# Mutating a nanobody against a class IV aminotransferase

The target is a class IV aminotransferase from the Terrabacteria group, or possibly one domain of it.

Target sequence: MKNQLVIHDGFSLNQSDFLLLETILWQAHDGYFVLDYHLQRLKNSAIYFDFSVDINSLKTQLNKLAESFLNQAYKVRLLLNSDGEITYQTMSLSPVKNQELVKLGMCCTPVDSTNIFLYHKTTNRQVYEIAKAAFPDCDDVLLWNERGEITETSIGNIVVELNGELLTPPVKCGLLAGTFRANLLDKGKIREEIMTMETLKYSNRIYIINSVKKWREAVLISH

Starting nanobody: QVQLQESGGGLVQAGGSLRLSCAASGRTSDIFTMGWFRQAPGKEREFVAAVRWDLGTTYYADSVKGRFTISRDNAKNTVFLQMNSLKPEDTAVYYCAGTETPLNYSDSSSYDYWGKGTQVTVSS

Backbone model:
Amino acid sequence: MKNQLVIHDGFSLNQSDFLLLETILWQAHDGYFVLDYHLQRLKNSAIYFDFSVDINSLKTQLNKLAESFLNQAYKVRLLLNSDGEITYQTMSLSPVKNQELVKLGMCCTPVDSTNIFLYHKTTNRQVYEIAKAAFPDCDDVLLWNERGEITETSIGNIVVELNGELLTPPVKCGLLAGTFRANLLDKGKIREEIMTMETLKYSNRIYIINSVKKWREAVLISH
Amino acid sequence: QVQLQESGGGLVQAGGSLRLSCAASGRTSDIFTMGWFRQAPGKEREFVAAVRWDLGTTYYADSVKGRFTISRDNAKNTVFLQMNSLKPEDTAVYYCAGTETPLNYSDSSSYDYWGKGTQVTVSS
């Protein structure tokens, strides 16, 4: 079933051409990390935008693609068009070395939590690109919505360490439901909490999470 | 899931050295922090050392700082504890542990995976 309101206003012919996107970590002997979460998210977005997708065929193609992998880890980027055609891009990943803190700039203006492209992983990334352009000296930006609620970064979800707990903003704040985020929630490792800049003031640490890099500690570059 | 296996325990004279190894198998990509705990007879399990997978940051209990070194291999499948200048008080069963989160590296309740332990005995 099509959502006519979303399609008509937000989907002008010149601005609504987009692909659905999944980026999946593959590791030798472990396989595709949180694959079922990725496939379910892709299916849900395909239904929402009236894209065709055959999940069983996709699983078969992904398994076949992995037969060609010679290195210890890969990032697999999957692009789905409205007709159900899929393109794969693969990139070998080097072993993890000591990482540095991710420097975050606080975005100058709120995101609009009614923007549908916050809730689906697509090639329409204008919100993130505009926000990042304001902070060339930072690695990423911390986003927040019109209610003053912290949402996410351009590359992942946010987790805050506060009073011995790991907290993440709820999806309704205006953010992508990350697959690693979903896995951690299902395991009871993190919990949802609406957070503001005041909340961050009392936090111990900030982390960015996604299914490729998993946990990365971040620091907010304050003004 | 993740399985942890310690090795390298044994008997050593005071002032000596010993190197413990912890091999991880299974879904090792789930690990964020690995650490060592120890338990002497009649005492509570206590934190010894930990290392983070992301930044490589190491942490030590005050009682072992300067004497023990935690490290990891390049593939992040094995963690080592180099124990130098050993004292009789270091006598304990040493446990390798791992967790999927960065939370509270010194609290044993924060760790999800545990090895079976290896005995270290330091004679005077």
């Amino acid at each position: 079933m099509k959502n006519q309101l979303v399609i008509h206003d937000g989907f002008s012919l010149n601005q609504s051409d987009f692909l659905l996107l999944e980026t999946i970590l593959w590791q030798a002997h472990d396989g595709y990390f949180v694959l079922d979460y990725h496939l379910q998210r892709l299916k849900n977005s395909a239904i929402y935008f009236d894209f065709s997708v055959d999940i069983n065929s996709l699983k078969t193609q992904l398994n076949k693609l992995a037969e060609s992998f010679l290195n210890q880890a890969y990032k697999v980027r999957l692009l789905l068009n409205s007709d159900g055609e899929i393109t794969y891009q693969t990139m070998s990943l080097s072993p993890v070395k000591n990482q540095e803190l991710v420097k975050l700039g606080m975005c100058c203006t709120p995101v609009d939590s009614t923007n549908i492209f916050l809730y689906h992983k697509t090639t329409n990334r204008q919100v993130y690109e505009i926000a990042k352009a304001a902070f060339p000296d930072c690695d990423d930006v911390l986003l927040w919505n019109e209610r003053g609620e912290i949402t996410e970064t351009s590359i992942g979800n946010i987790v805050v360490e506060l009073n011995g707990e790991l907290l993440t903003p709820p999806v309704k704040c205006g953010l992508l439901a990350g697959t690693f985020r979903a896995n951690l929630l299902d395991k009871g490792k993190i919990r949802e909490e609406i957070m503001t800049m005041e909340t961050l003031k009392y936090s111990n640490r900030i982390y960015i999470i996604n299914s490729v890099k998993k946990w990365r500690e971040a620091v907010l570059i304050s003004h | 899931q993740v399985q942890l296996q310690e090795s390298g325990g044994g008997l050593v004279q005071a002032g000596g050295s010993l190197r413990l190894s912890c091999a991880a198998s299974g879904r090792t990509s789930d690990i964020f922090t690995m650490g060592w705990f120890r338990q002497a007879p009649g005492k509570e399990r206590e934190f010894v050392a930990a290392v983070r997978w992301d930044l490589g940051t190491t942490y030590y209990a005050d009682s072992v700082k300067g004497r023990f070194t935690i490290s990891r291999d390049n593939a992040k499948n094995t963690v080592f504890l180099q124990m130098n200048s050993l004292k009789p008080e270091d006598t304990a069963v040493y446990y390798c542990a791992g967790t999927e989160t960065p939370l509270n590296y010194s609290d044993s309740s924060s760790y999800d995976y545990w090895g079976k332990g290896t005995q270290v005995t330091v004679s005077s």

Residues are numbered sequentially along each chain, not by an antibody scheme. Every structure and binding outcome here is a computational prediction, not a measurement.

The starting design engages the target with all three CDR loops. In CDR1, Ser29 hydrogen-bonds to target Gln27, Asp30 and Lys214, and Phe32 rests against target Trp215. In CDR2, Arg52 pairs with target Glu217 but lies near the like charge of Arg205, while Asp54 and Leu55 meet target Gln99.

In CDR3, Thr101, Pro102 and Leu103 cover a largely hydrophobic patch around target Leu166, Tyr207 and Trp215. Binder Glu100 and Asp112 form salt bridges with target Lys187 and Lys189, respectively. This design is the first running best.

## Arg52 to Tyr, Thr99 to Ser and Thr101 to Ser

With these three mutations installed, the binder is predicted to be inferior to the starting design. No reliable pose emerges. Tyrosine cannot keep Arg52's salt bridge, and serine lacks the methyl group of Thr101, which packed against target Leu166, Lys189 and Trp215. Binder Thr99 had no steady contact. The effects cannot be separated, and the starting design stays.

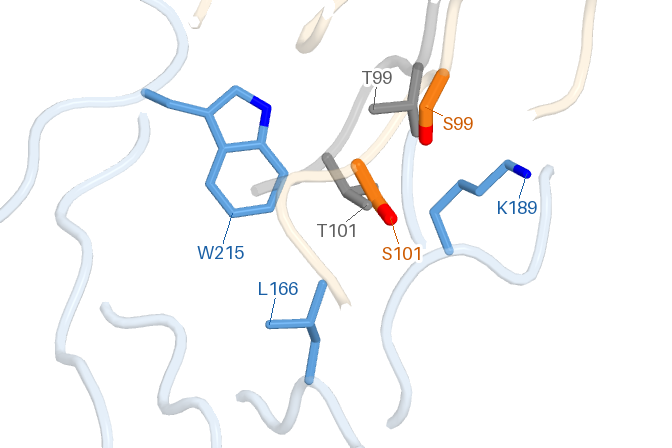
Thr101 to Ser and Thr99 to Ser with target Leu166, Lys189 and Trp215; old side chains are gray, new ones orange and target residues blue. Each close-up shows one of several predicted models, with close polar atoms joined by dashes; the description keeps to bonds found in a majority of the models.

## Phe32 to Tyr

This CDR1 mutation greatly increases the predicted affinity. The ring still lies against target Trp215, but the pose shifts. Binder Asp30 gains a salt bridge with target Lys187, while Thr28 gains a backbone hydrogen bond to target Asp30 and Ser29 packs against that same residue. Ser29's side-chain bond to target Lys214 and Arg52's salt bridge are lost.

Tyrosine keeps the aromatic ring and adds a hydroxyl. That hydroxyl has no evident partner, so the benefit may come from reseating CDR1. This variant becomes the running best.

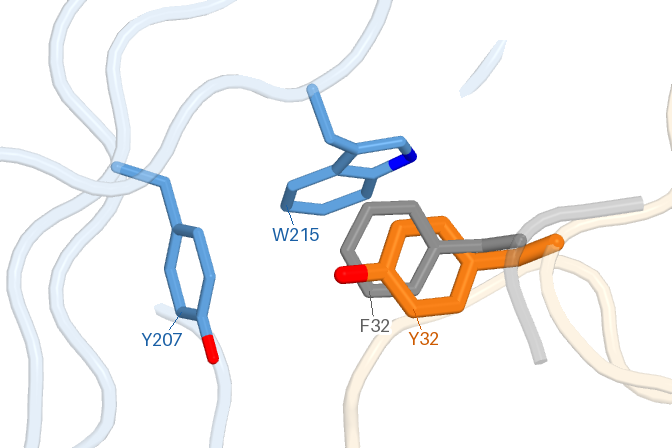
Phe32 to Tyr with target Tyr207 and Trp215.

## Tyr105 to Pro

Carrying this CDR3 mutation, the modelled complex appears about as stable as the running best. Neither side chain steadily touches the target, which may explain the tolerance, although binder Thr28 loses its backbone bond. The mutation is not adopted here.

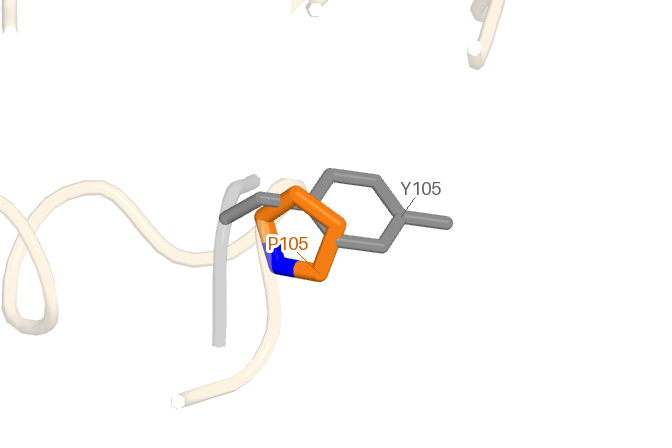
Tyr105 to Pro, with no target residue close enough to draw.

## Asp30 to Glu, Thr101 to Arg and Leu103 to Ile

This variant is predicted to be a much weaker binder than the running best. Its placement is uncertain. Glutamate lengthens the side chain that paired with target Lys187, arginine brings bulk and positive charge toward target Lys189, and isoleucine reshapes the side chain that lay against target Glu161 and Leu166. Any could contribute, and none is kept.

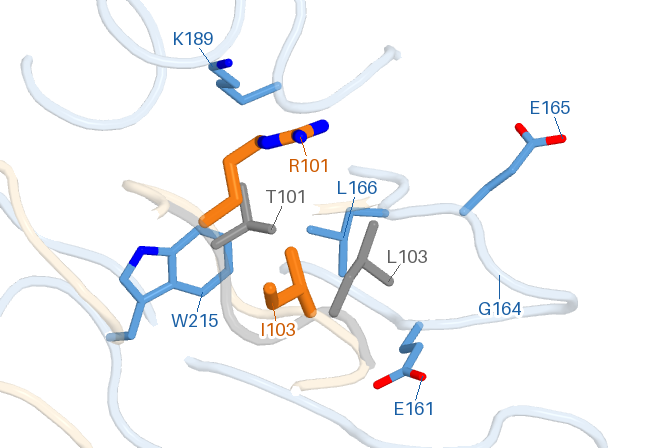
Thr101 to Arg and Leu103 to Ile, overlaid on the earlier pose, with target Glu161, Leu166, Lys189 and Trp215.

## Arg27 to Asn, Ser29 to Leu and Asp30 to Ser

With these CDR1 mutations, the binder is expected to be inferior. Position 27 only grazes the target before and after. Leu29 packs against target Gln27, Asp30 and Phe33 but cannot make serine's hydrogen bonds to that aspartate. Binder Ser30 reduces the Lys187 salt bridge to a hydrogen bond, and Thr28 loses its backbone bond. The added packing apparently fails to repay the polar losses, and the running best stands.

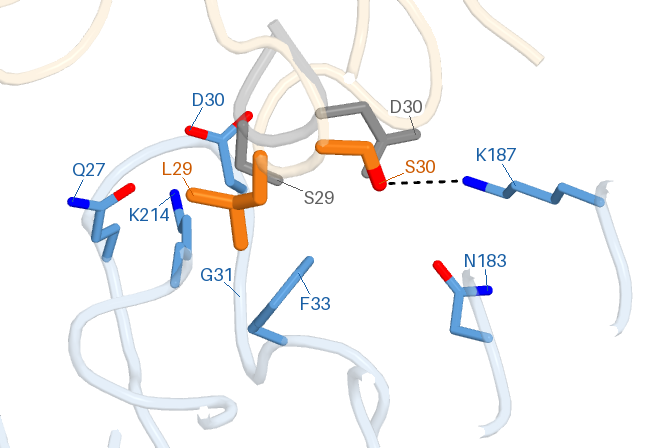
Ser29 to Leu and Asp30 to Ser with target Gln27, Asp30, Phe33, Lys187 and Lys214.

## Asp30 to Arg, Tyr32 to Met and Asp54 to Gln

Together, these mutations sharply decrease the predicted affinity. No dependable pose is found. Arginine puts a positive charge where the binder paired with target Lys187, and methionine removes the ring beside target Trp215. Binder Asp54 only brushed target Val96 and Lys214, making the first two the likelier causes. All are discarded.

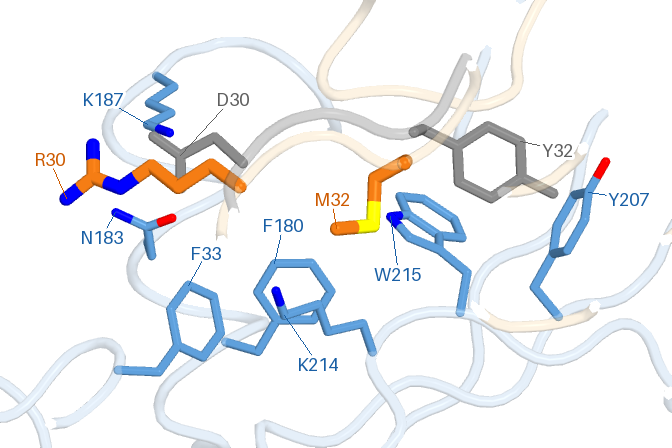
Asp30 to Arg and Tyr32 to Met with target Lys187, Tyr207 and Trp215.

## Leu55 to His, Pro102 to Ala and Asp112 to Tyr

Carrying these mutations, the computed complex appears far less stable than the running best. Its pose is unresolved. Histidine is more polar than the leucine that met target Val96 and Gln99, alanine offers less surface to target Tyr207 and Trp215, and tyrosine cannot form the Lys189 salt bridge. Their individual costs are unknown, and the variant is dropped.

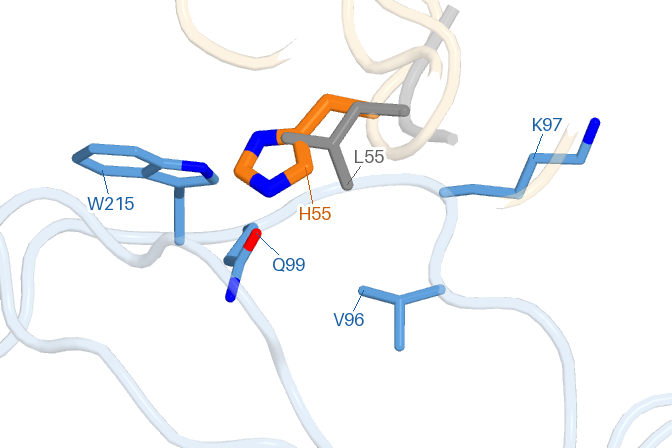
Leu55 to His, overlaid on the earlier pose, with target Val96, Lys97, Gln99 and Trp215.

## Ser29 to Val

This variant is predicted to bind much more weakly. Valine keeps the backbone bond to target Lys214 and packs against target Gln27 and Asp30, but the hydrogen bonds to that aspartate disappear. The pose shifts: binder Arg52 returns to target Glu217 and Arg205, and Leu55 leaves target Val96.

As with leucine, a hydrophobic side chain seems a poor substitute for a hydroxyl facing a carboxylate. Ser29 stays.

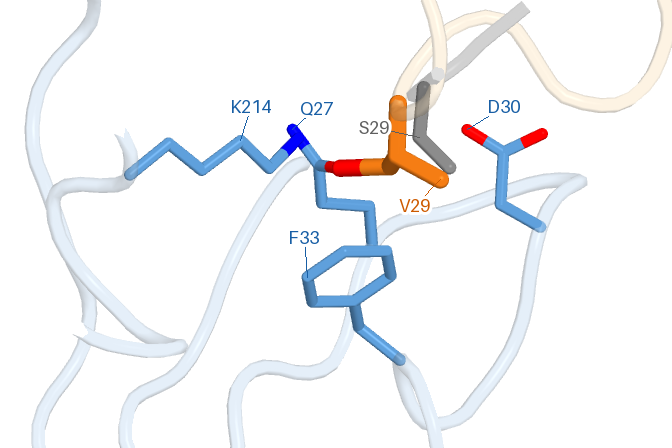
Ser29 to Val with target Gln27, Asp30, Phe33 and Lys214.

## Glu100 to Asp

With aspartate at this CDR3 position, the binder is predicted to be far inferior. The model cannot place it with confidence. The charge is unchanged, but the side chain is one methylene shorter, so it may not reach target Lys187 without straining the loop. Glu100 is retained.

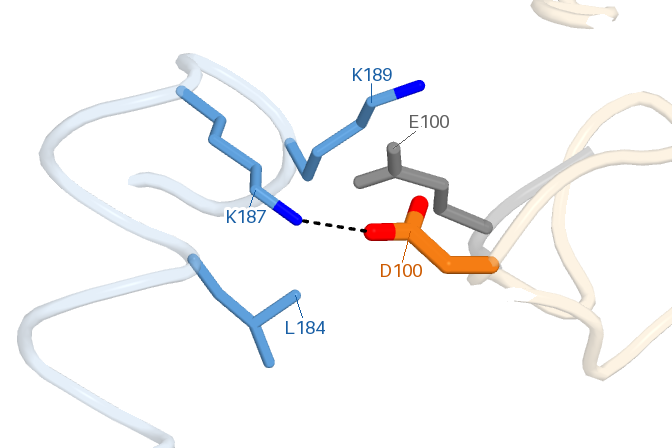
Glu100 to Asp with target Leu184, Lys187 and Lys189.

## Pro102 to Trp

This mutation greatly lowers the expected affinity. No convincing pose remains. Proline fitted against target Tyr207 and Trp215 while restricting the CDR3 backbone. Tryptophan removes that restraint and may be too large for the site, so proline stays.

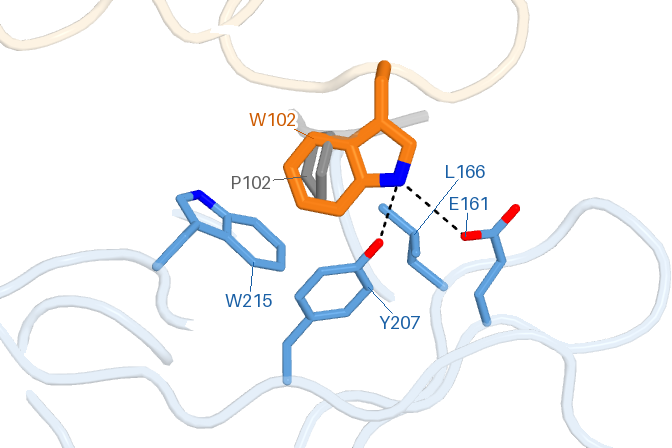
Pro102 to Trp with target Glu161, Leu166, Tyr207 and Trp215.

## Leu103 to Tyr

Carrying tyrosine here, the modelled complex appears much less stable. Its geometry is uncertain too. Leucine lay against target Glu161 and Leu166, and a longer, rigid aromatic side chain may fit that surface poorly. The running best is unchanged.

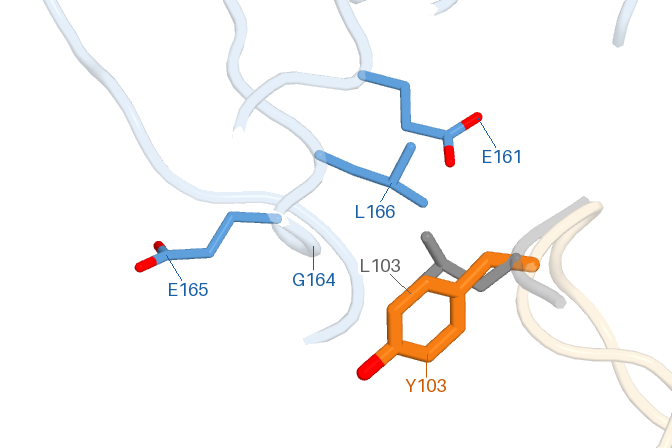
Leu103 to Tyr with target Glu161, Gly164, Glu165 and Leu166.

## Ser29 to Tyr, Asp30 to Leu and Pro102 to Phe

This variant is computed to be a far weaker binder. It has no trustworthy pose. It replaces the small serine bonded to target Asp30, removes a charge paired with target Lys187, and again puts an aromatic ring in proline's place. Each is a plausible liability, and none is carried forward.

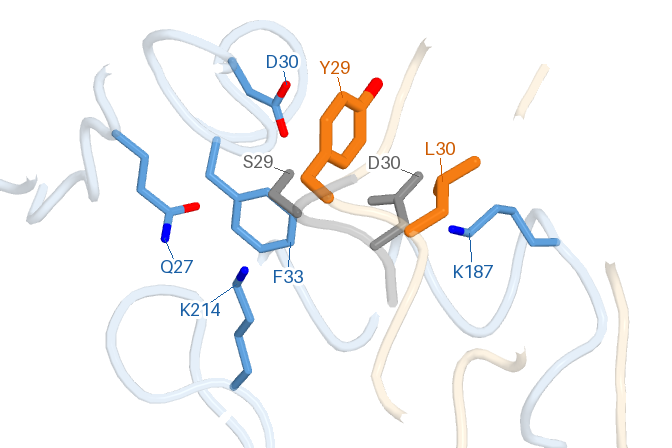
Ser29 to Tyr and Asp30 to Leu, overlaid on the earlier pose, with target Gln27, Asp30, Phe33, Lys187 and Lys214.

## Thr33 to Asn, Leu55 to Val and Thr99 to Lys

With these mutations installed, the binder is predicted to be superior. The smaller Val55 packs against target Val96 and Gln99, as leucine did, and binder positions 33 and 99 make no steady target contact before or after. The contacts do not explain the gain, and no single mutation can be credited. All three enter the running best.

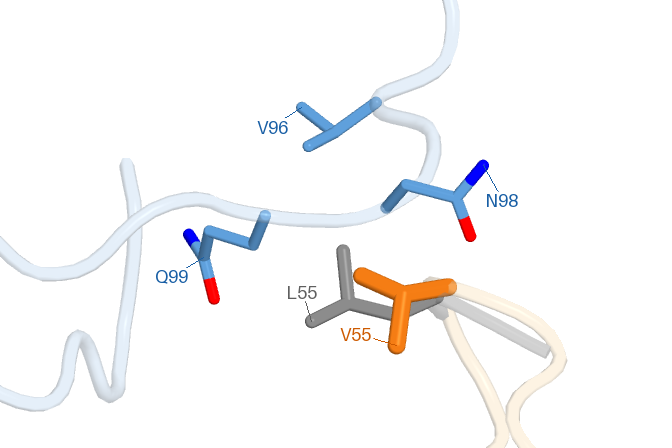
Leu55 to Val with target Val96, Asn98 and Gln99.

## Tyr105 to Pro, Ser108 to Pro and Ser110 to Asn

These CDR3 mutations increase the predicted affinity. None of the positions steadily contacts the target in either design. Elsewhere, binder Glu100 gains packing against target Lys189, while Thr101 loses it against target Trp215.

The prolines may stiffen the loop in a useful shape. However, Pro105 alone made little difference in an earlier background, so the gain can be assigned only to the set. This variant becomes the running best.

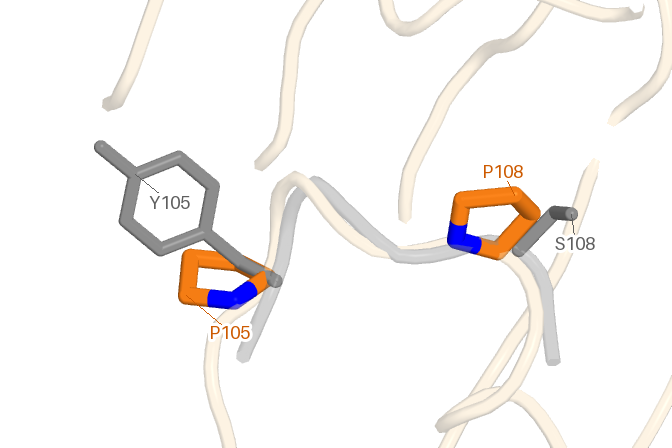
Tyr105 to Pro and Ser108 to Pro, with no target residue close enough to draw.

## Glu100 to Ala

Carrying alanine here, the predicted complex appears less stable than the running best. Glutamate paired with target Lys187, packed against Lys189 and made a backbone hydrogen bond to Trp215. Alanine only skims the last two, though binder Val55 picks up packing against target Gln99.

With the aspartate result, this suggests that both charge and reach matter, although the contacts do not explain why aspartate's drop was larger. Glu100 stays.

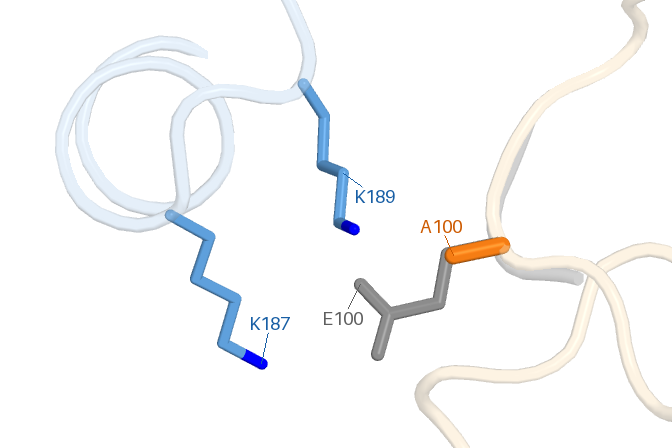
Glu100 to Ala with target Lys187 and Lys189.

## The final design

The overall best combines Phe32 to Tyr, Thr33 to Asn, Leu55 to Val, Thr99 to Lys, Tyr105 to Pro, Ser108 to Pro and Ser110 to Asn. It is predicted to bind far better than the starting design, with a confidently modelled interface.

Final sequence: QVQLQESGGGLVQAGGSLRLSCAASGRTSDIYNMGWFRQAPGKEREFVAAVRWDVGTTYYADSVKGRFTISRDNAKNTVFLQMNSLKPEDTAVYYCAGKETPLNPSDPSNYDYWGKGTQVTVSS

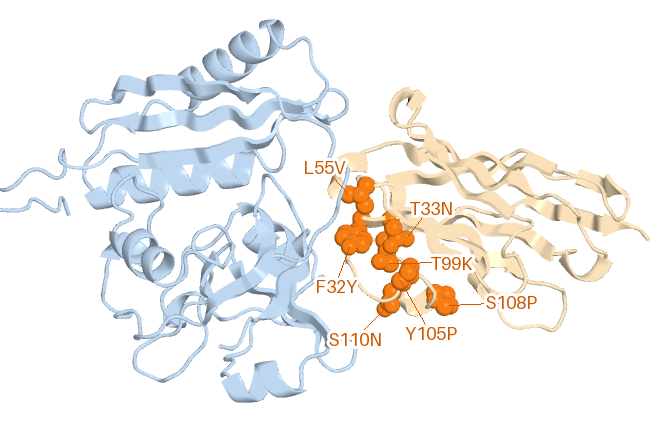
The final complex, with the target pale blue, the binder pale orange and side chains that differ from the start as orange spheres.

## What this target wants from a binder

The predictions favor an aromatic residue at binder position 32 against target Trp215, with tyrosine well ahead of phenylalanine. Position 29 suits a small hydrogen-bonding serine facing target Asp30. In CDR3, Thr101, Pro102 and Leu103 provide compact packing over target Leu166, Tyr207 and Trp215.

They also favor acidic partners for the target's lysines: binder Asp30 and Glu100 for Lys187, and Asp112 for Lys189. The evidence is most direct for Glu100, since the other two were changed only in combinations. In the final CDR2, Val55 packs against target Val96 and Arg52 hydrogen-bonds to target Gln99.

The predictions argue against hydrophobic or bulky residues at binder position 29, shortening or neutralizing Glu100, and large aromatics at 102 or 103. They leave more room at positions without steady target contact, where grouped mutations accompanied further predicted gains.